# Reshaping a minibinder against an ethanolamine utilization protein

A tyrosine sits on a strand of our target, between a valine and a threonine, its aromatic ring offering a broad surface for a partner to lean on. The target is an ethanolamine utilization protein from Exobasidiales, possibly just one domain of it, and the partner is a helical minibinder of 78 residues. Every structure and outcome we discuss is computed rather than measured, so real binding may differ.

Here is the target: MALIALVDTKDPKLADLGNGAFLGDVAASNDNALSAGFYVQHKSEKPLVYTYTYDELKIVLEGELHVSEPSSGTTIVAKAGDVLNISNGATLEFNSPSTARIFYGAKRARLE

And here is the starting binder: VDPEDEILDLAEKAENSDLMRQLADQAKEGLKNAKSLSGFRVAAQFTLDQFEPHSPRMAKAFKKYARAQRRKLERRLQ

A model of the two together, with the target as the first chain:
């Protein structure tokens, strides 16, 4: 088996998480300790809320991702090309004024 | 007890009641909107991973809810 592969990302299967959020993993490391995928956030009345129990890196590919951490009062607007470094333990709220498309890599097992 | 009622009761009694209710409402929307069994499974697992660190009891109740919702989806897809 080759140790490198081109992952087909032309039509990723994204699950509806509610609040305008769609997400799905497209690849994982052989030991399943590192997973990667796409996240799409549409404008929503309520943000996607998520508590991290692992580290994650995100890059915004399109649009703007608005991120709030209520505990610290931090608010970030990430635009195409921007990278978010998210640490284990963060509870974050995600939204967008339109539609944002993101690629992420996370220290966790692949979602189904 | 109805799994949905159990989830609401647990969320109201939780220390982080607002967060628990937000997670529950978000998850119910996603599962109700699911159009495939594979998408449903991902959304359900995503939600269980959220409840487990905050409330294992909520995670357990949500599993019951998800099983019922999965059966409804299976009937719609037939």
């Amino acid at each position: 088996m080759a140790l490198i592969a081109l992952v087909d990302t032309k039509d990723p299967k994204l699950a509806d998480l509610g609040n305008g959020a769609f997400l799905g993993d497209v690849a994982a490391s052989n030991d399943n300790a590192l997973s990667a995928g796409f996240y799409v956030q549409h404008k929503s009345e309520k943000p996607l809320v998520y508590t991290y129990t692992y580290d994650e890196l995100k890059i915004v590919l399109e649009g703007e991702l608005h991120v709030s951490e209520p505990s610290s009062g931090t608010t970030i607007v990430a635009k195409a090309g921007d990278v978010l470094n998210i640490s284990n333990g963060a509870t974050l709220e995600f939204n967008s004024p339109s539609t944002a498309r993101i690629f992420y890599g996370a220290k966790r097992a692949r979602l189904e | 007890v109805d799994p949905e009622d159990e989830i609401l009761d647990l969320a109201e009694k939780a220390e982080n009641s607002d967060l628990m209710r937000q997670l529950a409402d978000q998850a119910k929307e996603g599962l109700k909107n699911a159009k495939s069994l594979s998408g449903f499974r991902v959304a359900a697992q995503f939600t269980l991973d959220q409840f487990e660190p905050h409330s294992p009891r909520m995670a357990k109740a949500f599993k019951k809810y998800a099983r019922a919702q999965r059966r409804k989806l299976e009937r719609r897809l037939q």

That tyrosine is the target's Tyr50. The site takes in its strand, from Leu48 to Thr51, a stretch from Ala15 to Gly20, and the loop residues Leu111 and Glu112. The binder faces it with its second and third helices. All substitutions are in the binder, and we compare each trial with the parent sequence, the best design up to that point.

## 1. Gln26 to Thr, Glu29 to Tyr, Gln50 to Asn

These polar residues hydrogen bond to the target's backbone: Gln26 at Val49, Glu29 at Asn19 and Gln50 at Thr51. Predicted affinity following the substitutions turns out much lower.

Thr26 bonds to the target's Asn19 instead of Val49, and Tyr29 merely rests on its Gly18. Asn50 still reaches backbone, but the binder's Asn33 loses the target's Asp16. The disrupted bonds may be responsible, though we cannot single out one substitution.

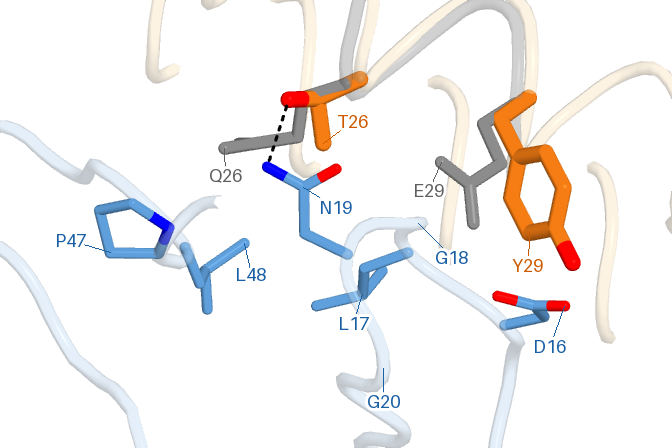
Gln26 to Thr and Glu29 to Tyr near the target's Gly18, Asn19 and Leu48, with old side chains gray, new ones orange and target residues blue. Each close-up shows one of several predicted models, with close polar atoms joined by dashes; the description keeps to bonds found in a majority of the models.

## 2. Leu23 to Phe, Gln45 to Leu, Gln50 to Leu

The binder's Leu23 lies against the target's Val49, Gln45 grazes its Leu111, and Gln50 meets its Tyr50 and Thr51. This variant's modelled grip is neither tighter nor looser than before.

Phe23 keeps the same partner, and Leu45 stays peripheral. Leu50 preserves the packing without the hydrogen bond, suggesting that this bond is dispensable, at least in this combination.

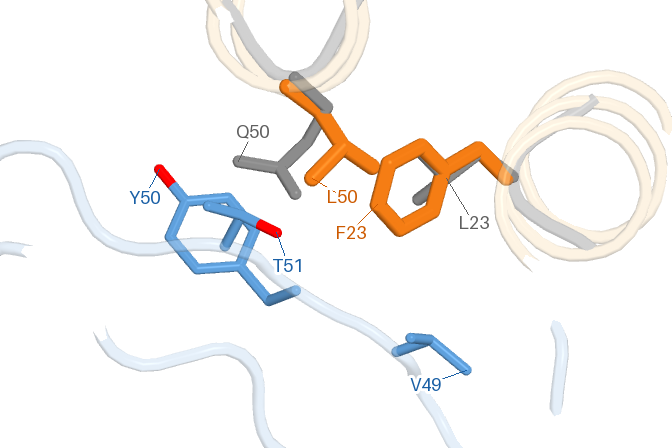
Gln50 to Leu and Leu23 to Phe beside the target's Val49, Tyr50 and Thr51.

## 3. Glu29 to Thr

Glu29 lies over the target's Gly18 and bonds to the backbone of its Asn19. With threonine there, the binder is predicted to bind more loosely.

Thr29 keeps the glycine contact but loses the bond. Glutamate's carboxylate is a good acceptor for a backbone NH, and threonine is probably too short to stand in.

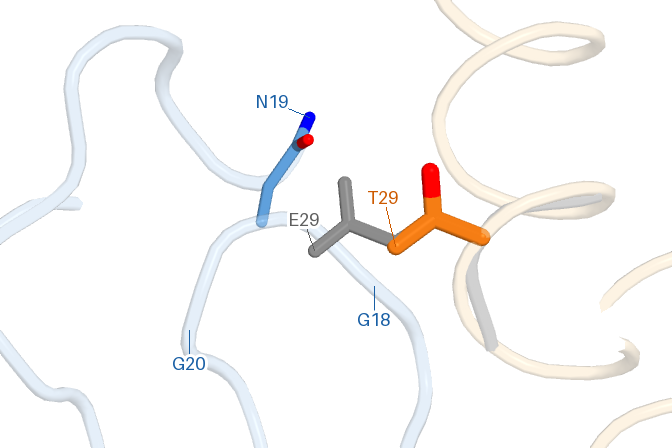
Glu29 to Thr beside the target's Gly18, Asn19 and Gly20.

## 4. Ala27 to Ile

Ala27, on the second helix, only brushes the target's Leu17. Here isoleucine sharply lowers predicted binding.

Ile27 finds no lasting partner on the target, while the binder's Arg41 loses the target's Glu112 and Gln50 loses its packing against the target's Thr51. Since both belong to the third helix, the branched bulk may disturb how the helices fit together.

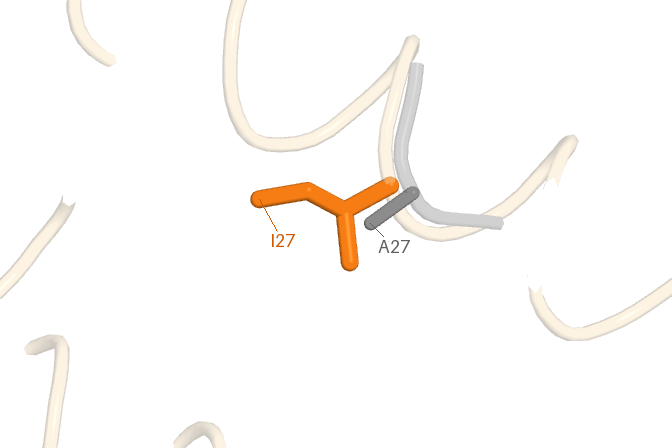
Ala27 to Ile, with no target residue close enough to be drawn.

## 5. Arg41 to Ser, Ala43 to Leu, Gln50 to Leu

Arg41 rests on the target's Glu112, Ala43 skims its Ala15 to Leu17, and Gln50 meets its Tyr50 and Thr51. Computed affinity turns out far lower.

The binder cannot be placed reliably, so we have no new contacts to read. Leu50 was tolerated in trial 2, which casts suspicion on losing the arginine or crowding position 43, without settling it.

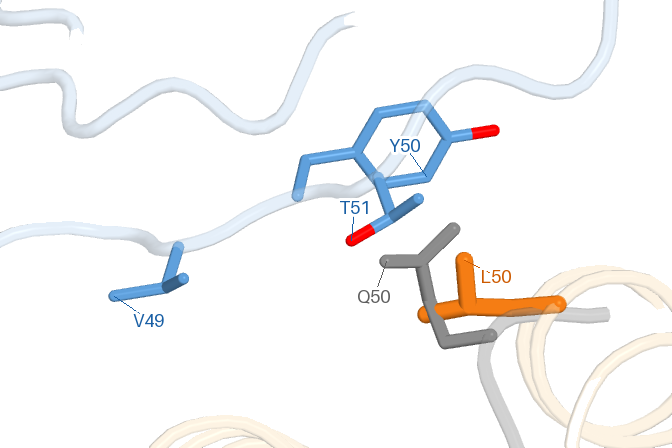
Gln50 to Leu near the target's Val49, Tyr50 and Thr51.

## 6. Leu10 to Val

Leu10, on the first helix, has no sustained contact with the target. The valine variant's predicted grip is tighter, and it becomes the parent sequence.

Val10 also stays off the target, but the binder's Gln45 now packs against the target's Leu111, and Phe46 against the target's Leu23. The helices may have settled differently. Yet the same contacts appeared in trial 4, so they do not explain the gain by themselves.

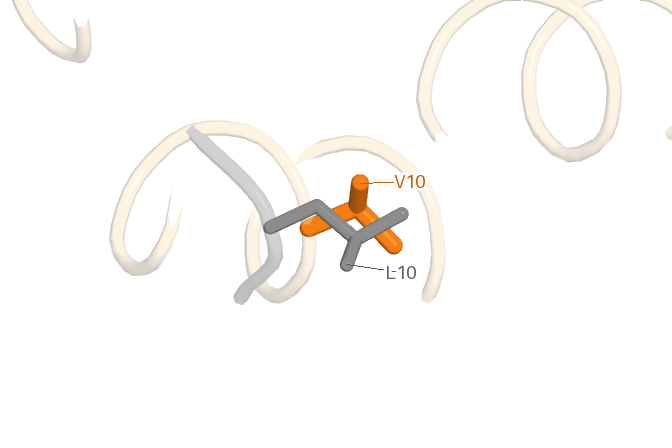
Leu10 to Val, with no target residue near enough to show.

## 7. Gln22 to Ser

Gln22 leans on the target's Val49. With serine, the binder is expected to bind about as well as the parent sequence, which we keep.

Ser22 hardly reaches the valine, and the binder's Gln26 loses some packing. A long side chain seems unnecessary at position 22.

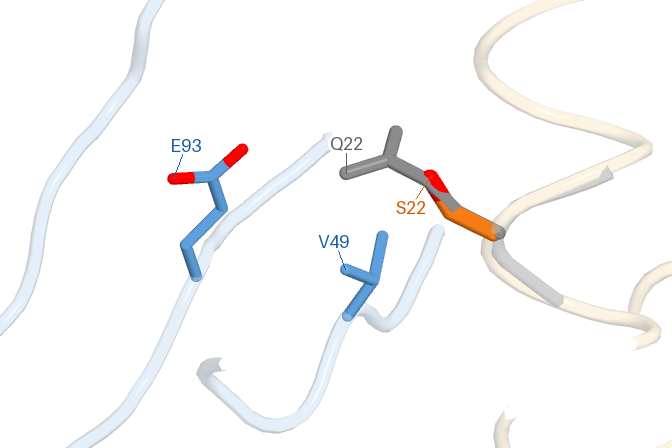
Gln22 to Ser near the target's Val49 and Glu93.

## 8. Gln26 to Leu

Gln26 nestles against the target's Asn19, Leu48 and Val49, bonding to the backbone of Val49. Here leucine greatly lowers modelled binding.

Leu26 still packs, against the target's Gly18, Asn19 and Leu48, but it cannot hydrogen bond, and the binder's Gln22 also loses the target's Val49. Threonine missed the same backbone bond in trial 1, so this position probably needs both the reach and the amide of glutamine.

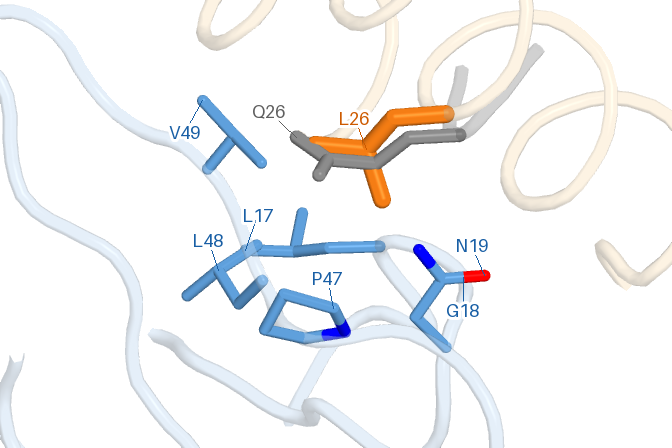
Gln26 to Leu among the target's Gly18, Asn19, Leu48 and Val49.

## 9. Val42 to Ile

Val42 sits against the target's Ala15, Leu111 and Glu112. Predicted affinity following the substitution is essentially unchanged.

Ile42 has the same partners. This partly hydrophobic patch apparently accommodates an extra carbon without rewarding it.

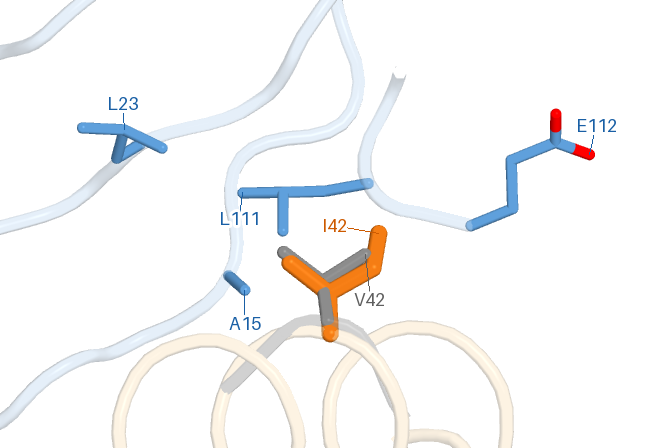
Val42 to Ile among the target's Ala15, Leu111 and Glu112.

## 10. Glu29 to Pro

We return to Glu29, with its packing on the target's Gly18 and its backbone bond at Asn19. The proline variant's computed grip is looser.

Pro29 makes no lasting target contact, and the binder's Asn33 loses its bond to the target's Asp16. Proline can strain a helix, but the missing Asn19 bond, shared with threonine, is the simpler explanation.

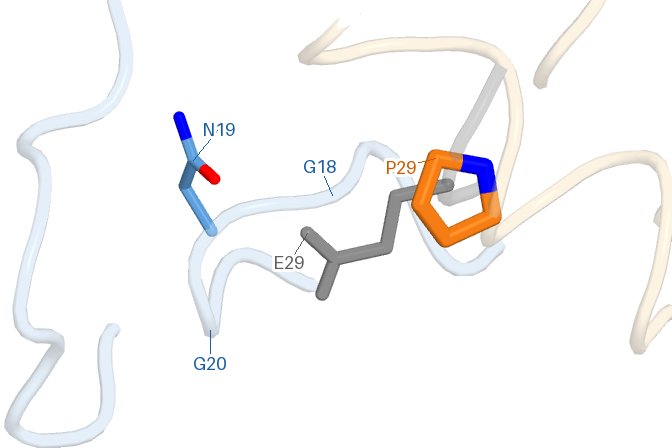
Glu29 to Pro beside the target's Gly18, Asn19 and Gly20.

## 11. Leu19 to Asp, Glu29 to Asn, Gln45 to Arg

The binder's Leu19 grazes the target's Val49 and Thr91, Glu29 bonds to its Asn19 backbone, and Gln45 rests on its Leu111. This variant is predicted to bind far more loosely.

Asp19 falls out of contact, Asn29 only brushes the target's Gly18 and Asn19, and Arg45 scarcely meets its Leu111. The lost backbone bond probably contributes, and the new charges near hydrophobic surface may too.

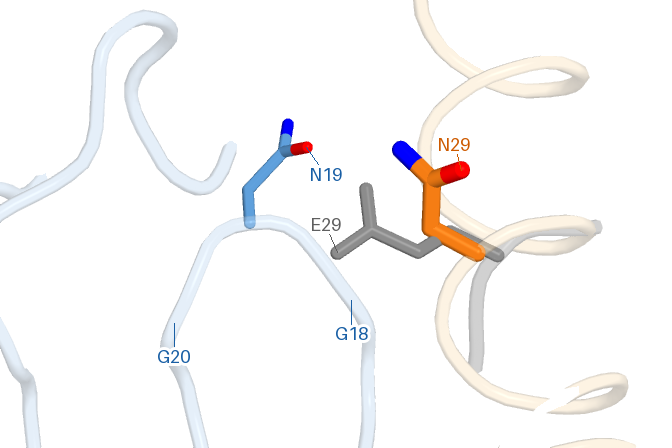
Glu29 to Asn near the target's Gly18, Asn19 and Gly20.

## 12. Thr47 to Tyr

Thr47, on the third helix, has no regular partner on the target. Here tyrosine keeps predicted binding steady, and the parent sequence stands.

Tyr47 packs against the target's Leu17 and bonds to its backbone, while the binder's Gln26 loses packing against the target's Asn19. These changes may offset each other; a new hydrogen bond does not guarantee a gain.

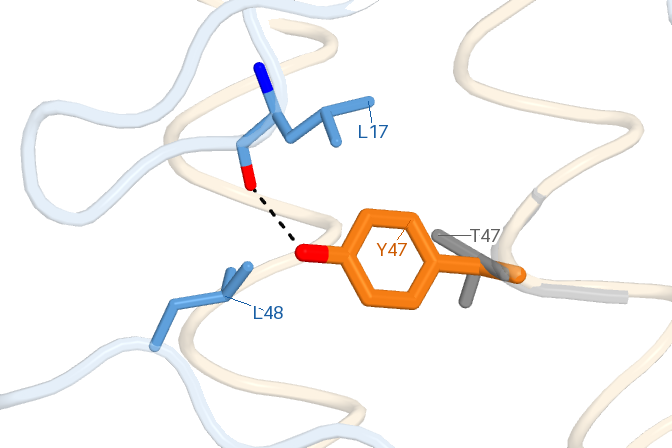
Thr47 to Tyr beside the target's Leu17 and Leu48.

## 13. Ala27 to Gly, Phe46 to Asn, Gln50 to Ala

Ala27 brushes the target's Leu17, Phe46 spans its Leu17, Leu23, Tyr50 and Leu111, and Gln50 meets its Tyr50 and Thr51. Modelled affinity turns out much lower.

Gly27 loses contact, Asn46 retains only the target's Leu17 and Tyr50, and Ala50 hardly reaches its Thr51. Stripping away hydrophobic cover is a likely cause, and glycine may weaken the helix, but these effects are not separated.

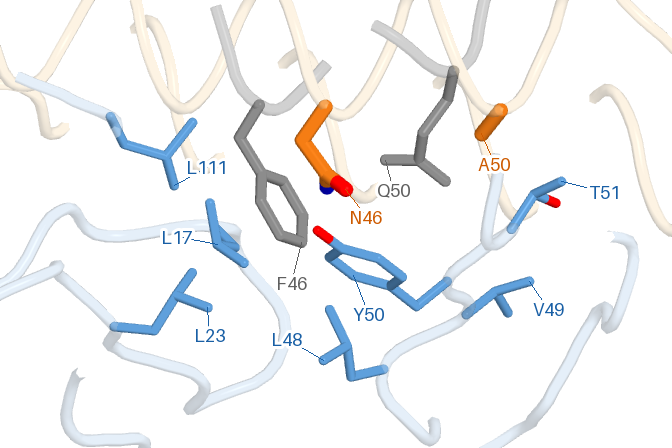
Phe46 to Asn and Gln50 to Ala near the target's Leu17, Leu23, Tyr50, Thr51 and Leu111.

## 14. Glu29 to Thr, Gly30 to Ala, Ser36 to Asp

Glu29 bonds to the target's Asn19 backbone, Gly30 skims its Asp16 to Gly18, and Ser36, in a loop, has no fixed partner. The variant's expected grip is looser.

Ala30 packs against the target's Leu17, and Asp36 forms a salt bridge with its Lys13. Thr29 again lacks the backbone bond, and the additions apparently fail to make up for it.

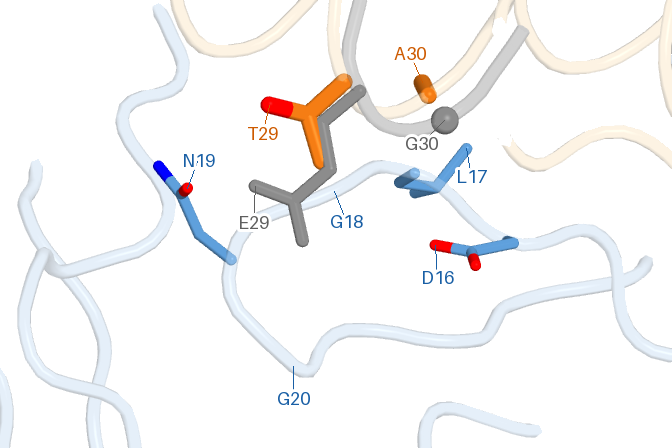
Glu29 to Thr and Gly30 to Ala along the target's Asp16 to Gly20.

## 15. Asn33 to Arg

Asn33 touches and hydrogen bonds to the target's Asp16. With arginine, the binder is predicted to bind much like the parent sequence.

Arg33 forms a salt bridge with the same aspartate. Water competes for such charges, which may be why the ion pair does no better than a neutral bond.

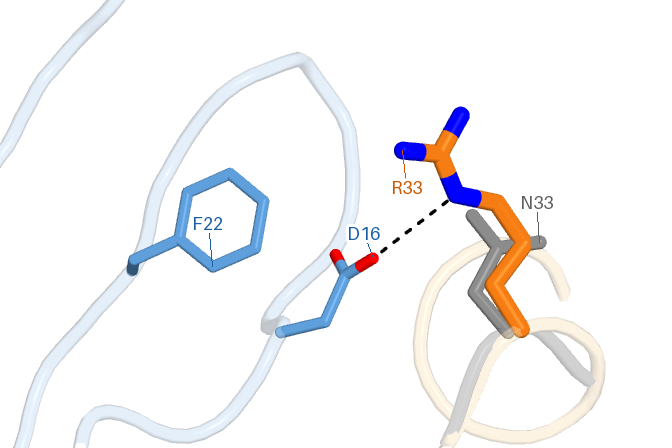
Asn33 to Arg near the target's Asp16 and Phe22.

## 16. Ile7 to Phe, Asp25 to Glu, Thr47 to Tyr

None of these original residues contacts the target consistently. Here the substitutions keep computed binding about level.

Phe7 and Glu25 remain off the interface, and Tyr47 again bonds to the target's Leu17 backbone. The result matches tyrosine alone, suggesting the other changes matter little.

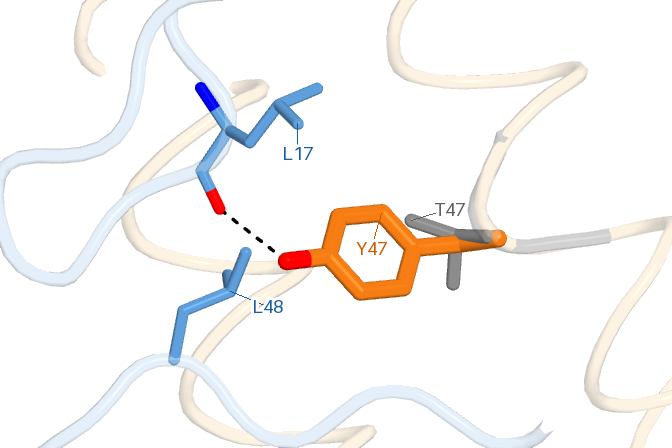
Thr47 to Tyr next to the target's Leu17 and Leu48.

## 17. Gln22 to Ser, Thr47 to Tyr, Pro53 to Phe

Gln22 leans on the target's Val49, Thr47 has no steady partner, and Pro53 rests on the target's Thr53. Predicted affinity turns out higher, and all three substitutions enter the parent sequence.

Ser22 touches the target's Val49, Tyr47 engages its Leu17, and Phe53 covers its Thr51 and Thr53. The binder's His54 gains a bond to the target's Thr51, though some packing elsewhere is lost. Serine and tyrosine were each neutral alone, which points toward the ring at position 53, but it is never tested alone and the combination may matter.

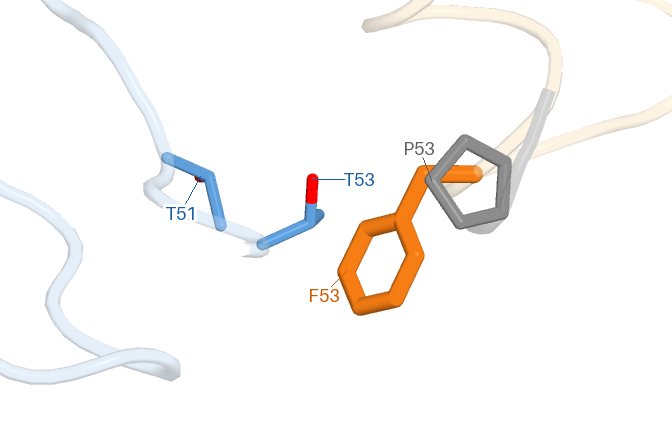
Pro53 to Phe beside the target's Thr51 and Thr53.

## 18. Arg41 to His, Tyr47 to Leu, Asp49 to Ser

Arg41 now only grazes the target's Glu112, Tyr47 packs and bonds at its Leu17, and Asp49 brushes its Leu111. This variant's modelled grip is far looser.

His41 stays marginal, Leu47 hardly reaches the target's Leu17, and Ser49 skims its Tyr50. The lost tyrosine bond may contribute, but adding it was neutral earlier, so the contacts do not fully explain this drop.

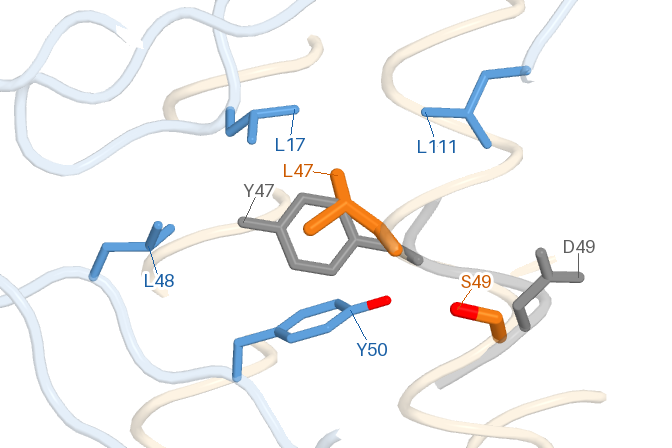
Tyr47 to Leu and Asp49 to Ser near the target's Leu17, Leu48, Tyr50 and Leu111.

## What this target wants

The best design comes from trial 17 and carries Leu10 to Val, Gln22 to Ser, Thr47 to Tyr and Pro53 to Phe. It is predicted to bind far better than the start, with a confidently modelled interface.

Here is its sequence: VDPEDEILDVAEKAENSDLMRSLADQAKEGLKNAKSLSGFRVAAQFYLDQFEFHSPRMAKAFKKYARAQRRKLERRLQ

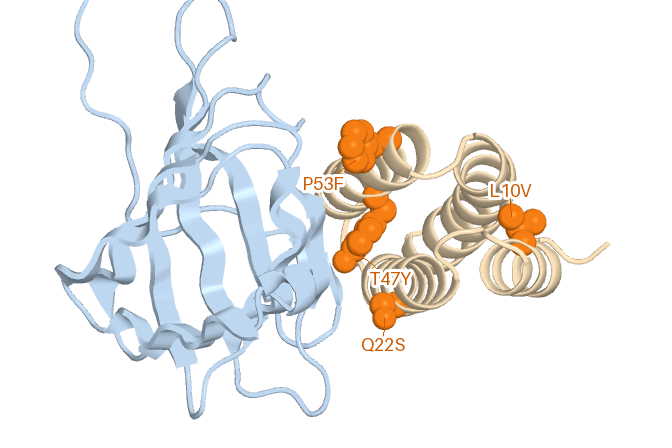
The final complex, with the target pale blue, the binder pale orange and side chains that differ from the start as orange spheres.

On the binder's second helix, the predictions favor long polar side chains that reach the target's backbone: Gln26 for Val49 and Glu29 for Asn19. Position 33 accepts asparagine or arginine opposite the target's Asp16, and position 22 can be small.

On the third helix, they favor mostly hydrophobic cover: valine or isoleucine at 42, Phe46 against the target's Leu17 and Tyr50, and glutamine or perhaps leucine at 50. Tyr47 and Phe53, with His54 bonding to the target's Thr51, belong to the best combination, though their separate contributions remain uncertain. Away from the interface, valine is preferred to leucine at 10.

The predictions argue against giving up the backbone bonds at 26 and 29, adding bulk at 27 and, less certainly, shrinking 46 and 50 together. They also caution against trusting an added salt bridge or hydrogen bond to improve a design on its own.